User: How does this antibody Fv sit on its target, the STAS domain of the Bacillus subtilis RsbT co-antagonist RsbRA?

Target: SAPLIPVFENITVMPLVGTIDTERAKRIMENLLNGVVKHRSQVVLIDITGVPVVDTMVAHHIIQASEAVRLVGAKCLLAGIRPEIAQTIVNLGIDLSQVITKNTLQKGIQTALEMT

Starting design: VH: EVQLVESGGGLVQPGGSLRLSCAASGFTFSDYDMNWVRQAPGKGLEWVGEIEAKIYGGTTHYAESVKGRFTISRDDSKNSLYLQMNSLKTEDTAVYYCARDGFLIYDSGGFHETEFPWGQGTTVTVSS VL: DIVMTQTPLSLSVTPGQPASISCKSSQSLLNLYGNNLLNWVLQKPGQSPQRLIYEGSKRDSGVPDRFSGSGSGTDFTLKISRVEAEDVGVYYCMQTDLLLTFGQGTKLEIK

Computed backbone of the complex, before any changes:
Amino acid sequence: SAPLIPVFENITVMPLVGTIDTERAKRIMENLLNGVVKHRSQVVLIDITGVPVVDTMVAHHIIQASEAVRLVGAKCLLAGIRPEIAQTIVNLGIDLSQVITKNTLQKGIQTALEMT
Amino acid sequence: EVQLVESGGGLVQPGGSLRLSCAASGFTFSDYDMNWVRQAPGKGLEWVGEIEAKIYGGTTHYAESVKGRFTISRDDSKNSLYLQMNSLKTEDTAVYYCARDGFLIYDSGGFHETEFPWGQGTTVTVSS
Amino acid sequence: DIVMTQTPLSLSVTPGQPASISCKSSQSLLNLYGNNLLNWVLQKPGQSPQRLIYEGSKRDSGVPDRFSGSGSGTDFTLKISRVEAEDVGVYYCMQTDLLLTFGQGTKLEIK
């Protein structure tokens, strides 16, 4: 599973590295939600720099995670998304309108700081 | 092959305006953040500003020295990046380059950064 | 704003001898994954800049192994083990952590 790393008082990062299958995605979701509540996160960044393939299954899990974070009262950013992956997500018809996306983790962190 | 070609440079008087263009080819322009970088005669490289790909918000950022005077825009349908320069000063005299941002990617070979290509530059001279 | 400070600003080297260039950043360039977001760029006379080293120490494609980058966080070094005539130009460190900023440049000349 992926760790949640509090980088500032109200900002938490979940770095995802490696292949994400259905079972791992479930554990990621459980850890994410428990960590957001435990750390009282205002903003959560999900960083996918280290995820080599984002297919339809992975994309849907990421969106489900962002929605769940929003329902518990936090904002969610997606960072580390490569241009071809971002285009693939859009071409698959997946709605990113409620998720702020940034090219790099550092851009995501800067954006999160501006939101708190 | 990735190519970036700047144009629109020239001689202009202080207080004048000039619009630079950067034509991109060999890659999906709309996916990338883009930068303008300049180099005054005999001086080092100076970042001017950036514009994000629209999927990342399309936000612009500027160096303090040009804030309020320069505007960066893009037209993804024409694979083109623009720099509108207003209220030009002699200090703005430089060669202006466009540059494509790189990415850090992770695969079976580990982390590696994509290319960071630069254009050939276009010369702006601000002189009375 | 991340400030990049480069030393020396000029370097005159006898062919075949080593050269070393230092770059210091005003804040750490090390990301959460342990990658240093520091690049070395060479501008040969009359040419556009071209990247030599990325992530502090990784050589770009086609860059000779006499070029090596080292350092982490705020302190970085570019070394050329044996300077050749083709190495003449201005070397810049460039951070890509947040926006872009450059060191002042180091002009390398052959004695």

Advisor: Every structure and change in binding here is predicted rather than measured. Numbering runs sequentially along each chain; binder residues are marked VH or VL, and unmarked ones are the target's.

VH Asp33 and VH Glu50 form salt bridges with Lys107, as VH Glu52 does with Lys102. VH Tyr56 lies against Ile81, Lys102 and Asn103, while VH Asp31 touches Pro83. VL Tyr33 hydrogen-bonds to Asp47.

User: What happens with VH tyrosine 56 to aspartate, VH phenylalanine 103 to tyrosine and VL aspartate 97 to serine?

Advisor: The design ranks lower, so the start remains the running best. No reliable pose emerges, and this round cannot apportion blame among the swaps.

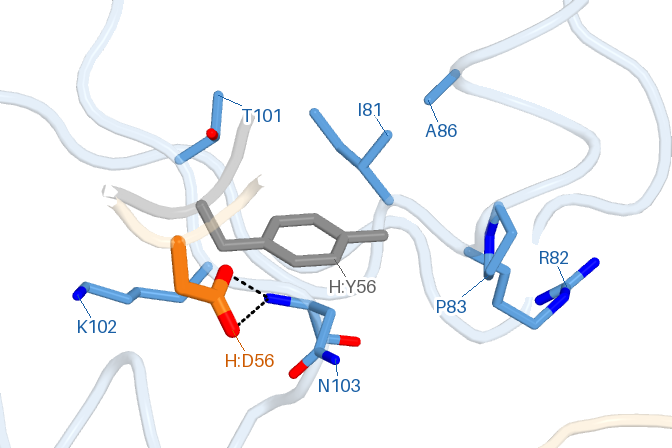
VH tyrosine 56 (gray) to aspartate (orange), with target Ile81, Lys102 and Asn103 in blue. In every panel, a dashed line is a polar contact in that particular model; the text follows the consensus of the predictions, so the two can differ.

User: And VH tyrosine 56 to glutamate alone?

Advisor: A predicted loss, again with an uncertain pose. The CDR-H2 tyrosine provides packing and a hydrogen bond to the Ile81 backbone, which an acidic side chain probably cannot reproduce.

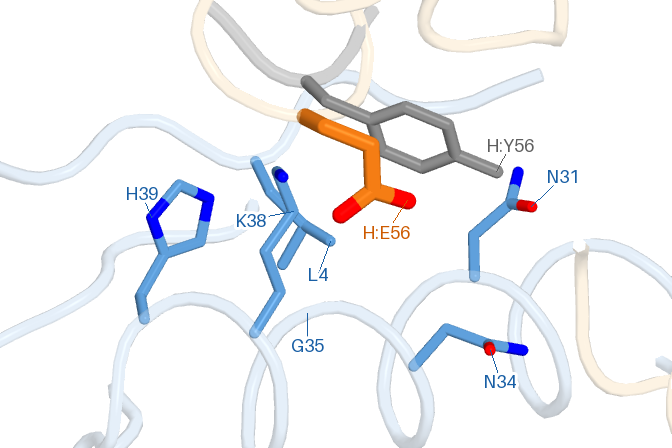
VH tyrosine 56 to glutamate, with the old binder overlaid on the new pose near target Asn31, Asn34 and Lys38.

User: What about VH aspartate 31 to tyrosine, VH isoleucine 55 to phenylalanine and VH phenylalanine 111 to glutamine?

Advisor: This ranks far higher and becomes the running best. In CDR-H1, VH Tyr31 reaches beyond Pro83 to Ala86, Gln87 and Val90. In CDR-H2, VH Phe55 keeps Ala86 and adds packing against Ile81, Ile89, Val90 and Thr101. VH Gln111 gives up steady contact with Thr49. The new rings plausibly bury a largely nonpolar helical patch, though this round isolates neither.

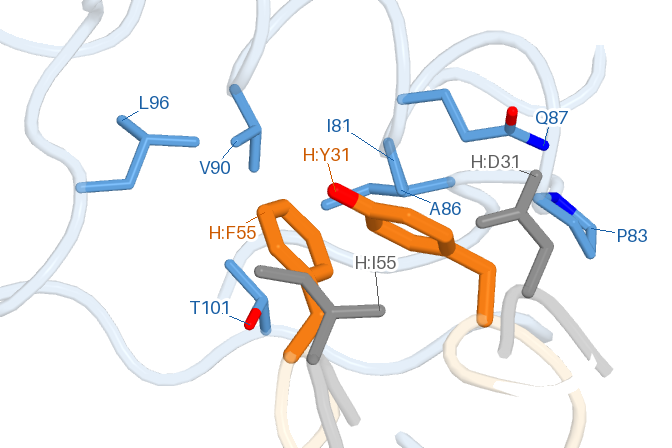
VH isoleucine 55 to phenylalanine and VH aspartate 31 to tyrosine, beside target Pro83, Ala86 and Val90.

User: VL tyrosine 33 to lysine?

Advisor: That is expected to reduce affinity. This CDR-L1 position gains a salt bridge with Asp47 but stops packing against Pro15, Asp47 and Thr49. The charge pair apparently cannot make up for the ring.

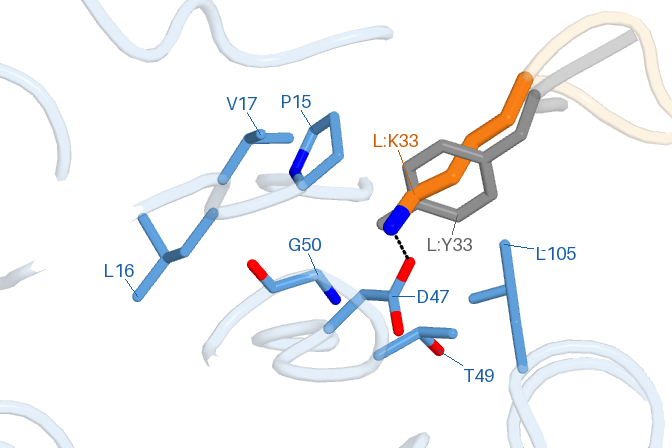
VL tyrosine 33 to lysine, near target Pro15, Asp47 and Thr49.

User: How about VH threonine 28 to tyrosine, VH tyrosine 31 to asparagine and VL leucine 98 to tyrosine?

Advisor: Together they rank lower. VH Tyr28 only grazes Gln87, where threonine made a hydrogen bond. VH Asn31 bonds to Gln87 but leaves Ala86 and Val90, while VL Tyr98 adds Gln106 and Lys107. Uncovering the helix may outweigh those additions.

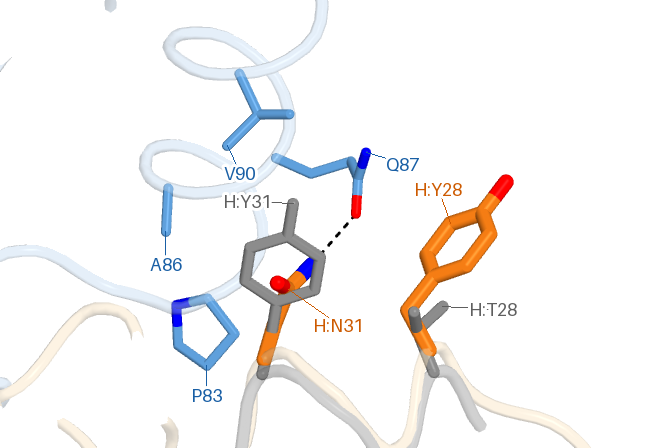
VH tyrosine 31 to asparagine and VH threonine 28 to tyrosine, near target Ala86, Gln87 and Val90.

User: What does VH tyrosine 31 to aspartate do by itself?

Advisor: It brings a predicted loss. Aspartate reaches only Pro83, and VH Thr28 also loses Gln87. This isolates a contribution from the tyrosine, probably through its coverage of the helix.

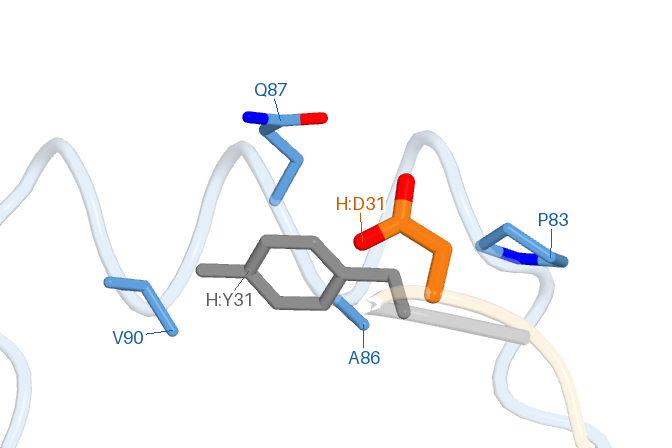
VH tyrosine 31 to aspartate, with target Pro83, Ala86, Gln87 and Val90.

User: And VH phenylalanine 103 to tyrosine alone?

Advisor: A slight predicted gain, which is carried forward. The CDR-H3 ring stays against Arg82 and Pro83, and a new hydrogen bond to Glu84 may supply the small benefit.

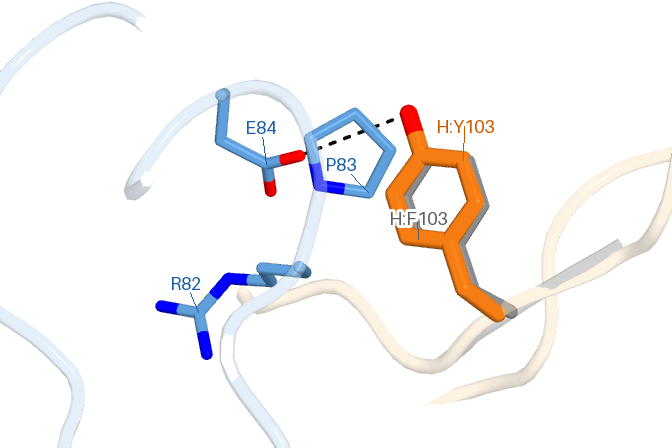
VH phenylalanine 103 to tyrosine, beside target Arg82, Pro83 and Glu84.

User: What comes of VH threonine 28 to asparagine, VH tyrosine 32 to phenylalanine and VL aspartate 97 to tyrosine?

Advisor: The ranking hardly moves, so none is kept. VH Asn28 hydrogen-bonds to Gln87, VH Phe32 retains Pro83, and VL Tyr97 merely brushes Gln106, as aspartate did.

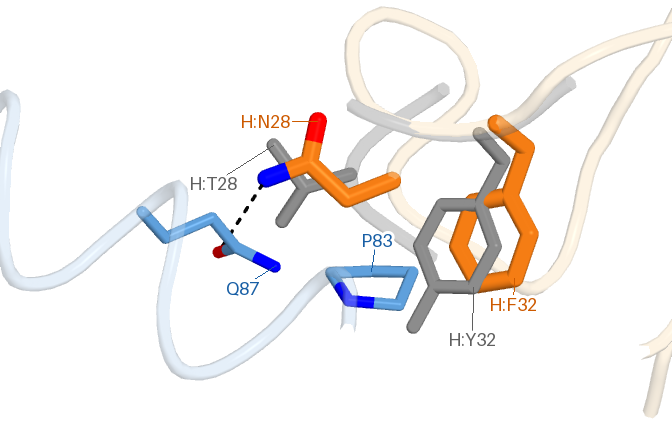
VH threonine 28 to asparagine and VH tyrosine 32 to phenylalanine, with target Pro83 and Gln87.

User: VH leucine 104 to tyrosine?

Advisor: This swap is expected to enhance affinity and joins the running best. The side chain trades Thr49 for Thr104. Nearby, VH Gly102 gains a backbone hydrogen bond to Asn103 and VH Tyr106 meets Val17, although some contacts elsewhere disappear. CDR-H3 may be settling more favorably as a whole.

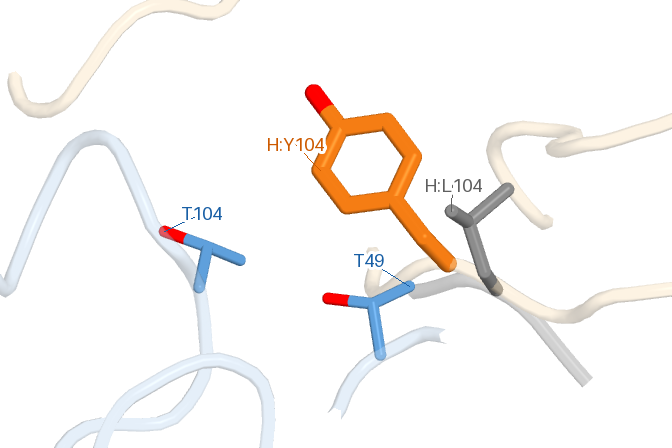
VH leucine 104 to tyrosine, with target Thr49 and Thr104.

User: How does VH phenylalanine 55 to isoleucine fare?

Advisor: It ranks lower. Isoleucine holds only Ala86, losing Ile81, Ile89, Val90 and Thr101. Both side chains are hydrophobic, so the ring's size and shape seem to matter.

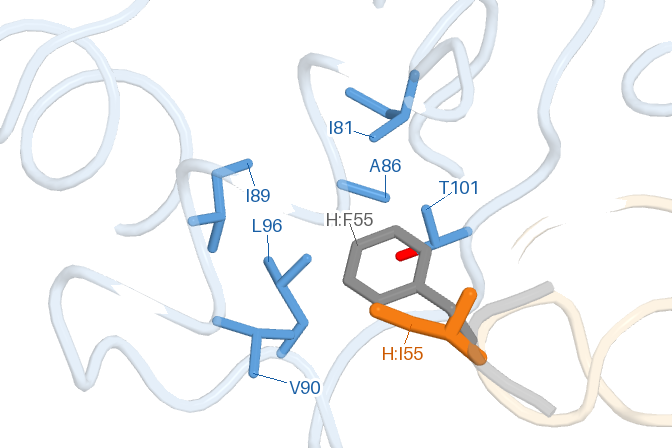
VH phenylalanine 55 to isoleucine, among target Ile81, Ala86, Ile89 and Val90.

User: What about VH threonine 28 to asparagine, VH tyrosine 103 to leucine and VH glutamine 111 to tyrosine?

Advisor: Predicted binding is about level, and the running best stands. VH Leu103 leaves Arg82 but keeps Pro83 and adds Asn103 and Thr104. VH Asn28 bonds to Gln87, and VH Tyr111 touches Thr49, as the glutamine now does too. Gains and losses may cancel.

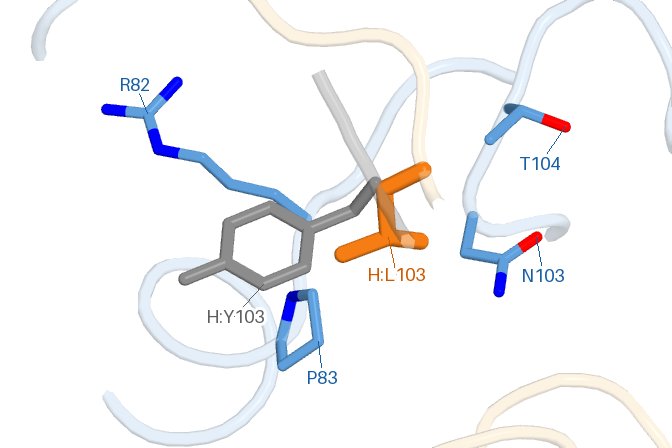
VH tyrosine 103 to leucine, near target Arg82, Pro83, Asn103 and Thr104.

User: And VH tyrosine 31 to aspartate, VH phenylalanine 55 to isoleucine and VH tyrosine 103 to phenylalanine?

Advisor: The predicted loss is large. The first two positions surrender Gln87, Ile89 and Val90, and VH Phe103 exchanges Arg82 for Asn103. Losing both helix-covering rings probably dominates, since each reversal ranks lower alone.

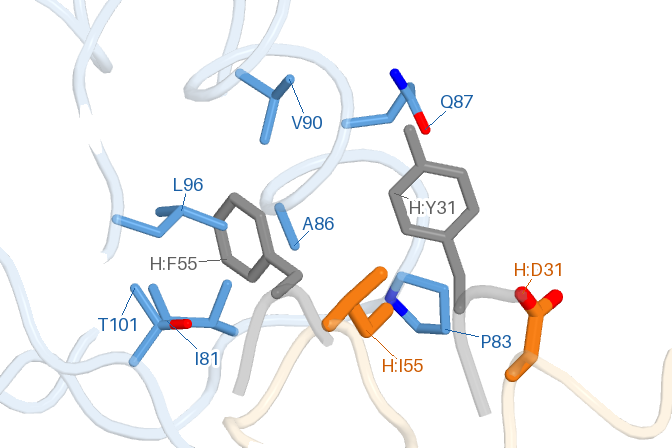
VH phenylalanine 55 to isoleucine and VH tyrosine 31 to aspartate, beside target Pro83, Ala86 and Val90.

User: VH glycine 102 to tyrosine?

Advisor: It ranks about the same, so glycine stays. The ring meets Thr104, but the backbone hydrogen bond to Asn103 goes, perhaps an even trade.

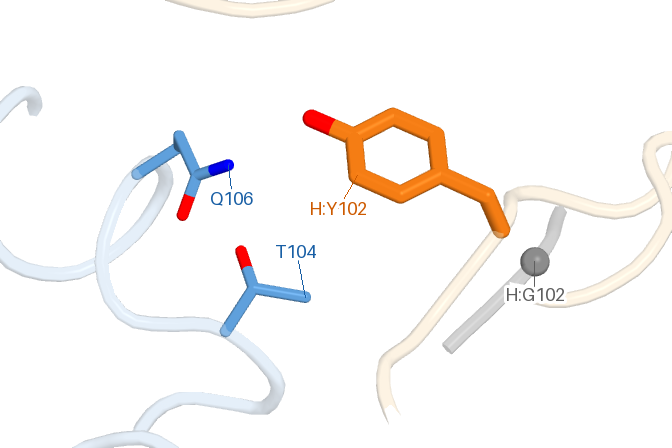
VH glycine 102 to tyrosine, near target Thr104 and Gln106.

User: What happens with VH tyrosine 31 to aspartate, VH phenylalanine 55 to isoleucine and VL aspartate 97 to serine?

Advisor: That design ranks far lower. Packing by the two VH positions shrinks to Pro83 and Ala86, while VL Ser97, like aspartate, scarcely reaches Gln106. The missing rings are again the likely cause.

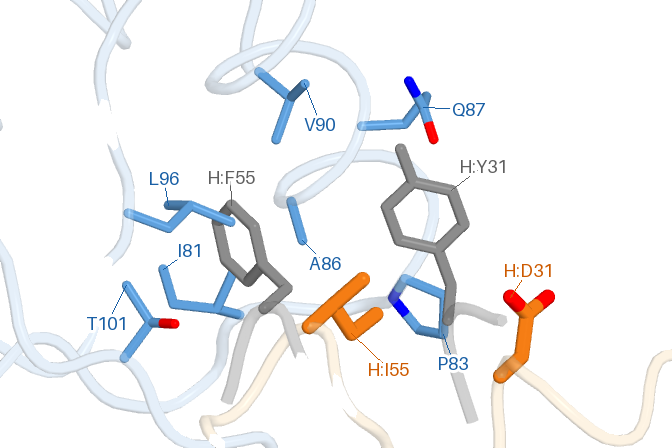
VH phenylalanine 55 to isoleucine and VH tyrosine 31 to aspartate, with target Ile81, Gln87 and Val90.

User: Which design is best overall?

Advisor: The one carrying VH Tyr31, VH Phe55, VH Tyr103, VH Tyr104 and VH Gln111, with VL unchanged. It ranks far higher than the start, and its interface is confidently predicted.

Final design: VH: EVQLVESGGGLVQPGGSLRLSCAASGFTFSYYDMNWVRQAPGKGLEWVGEIEAKFYGGTTHYAESVKGRFTISRDDSKNSLYLQMNSLKTEDTAVYYCARDGYYIYDSGGQHETEFPWGQGTTVTVSS VL: DIVMTQTPLSLSVTPGQPASISCKSSQSLLNLYGNNLLNWVLQKPGQSPQRLIYEGSKRDSGVPDRFSGSGSGTDFTLKISRVEAEDVGVYYCMQTDLLLTFGQGTKLEIK

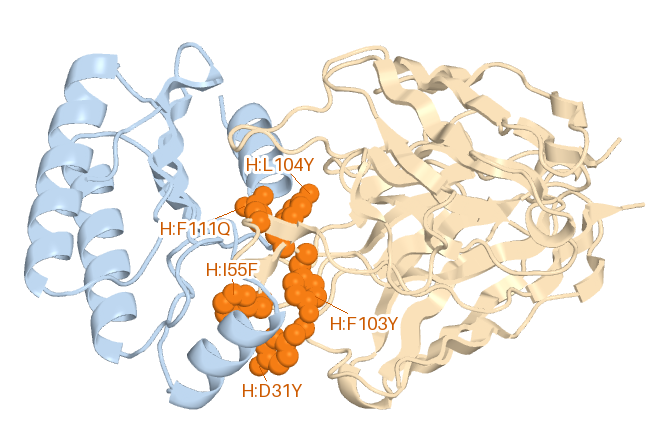
The final complex, with the target pale blue, the binder pale orange and side chains that differ from the start as orange spheres.

User: So what does this target want from a binder?

Advisor: The predictions chiefly favor aromatic rings at VH 31 and VH 55, covering the helical surface from Pro83 to Val90. They prefer tyrosine at VH 104 and, slightly, at VH 103, although the Glu84 bond does not persist in the final model. They also favor keeping VH Tyr56 and VL Tyr33, which combine packing with hydrogen bonds. Acidic residues at VH 33, 50, 52 and 101 pair with Lys102 or Lys107, but no swap tests them.

For predicted affinity, avoid small polar residues at VH 31, isoleucine at VH 55, acids at VH 56 and lysine at VL 33.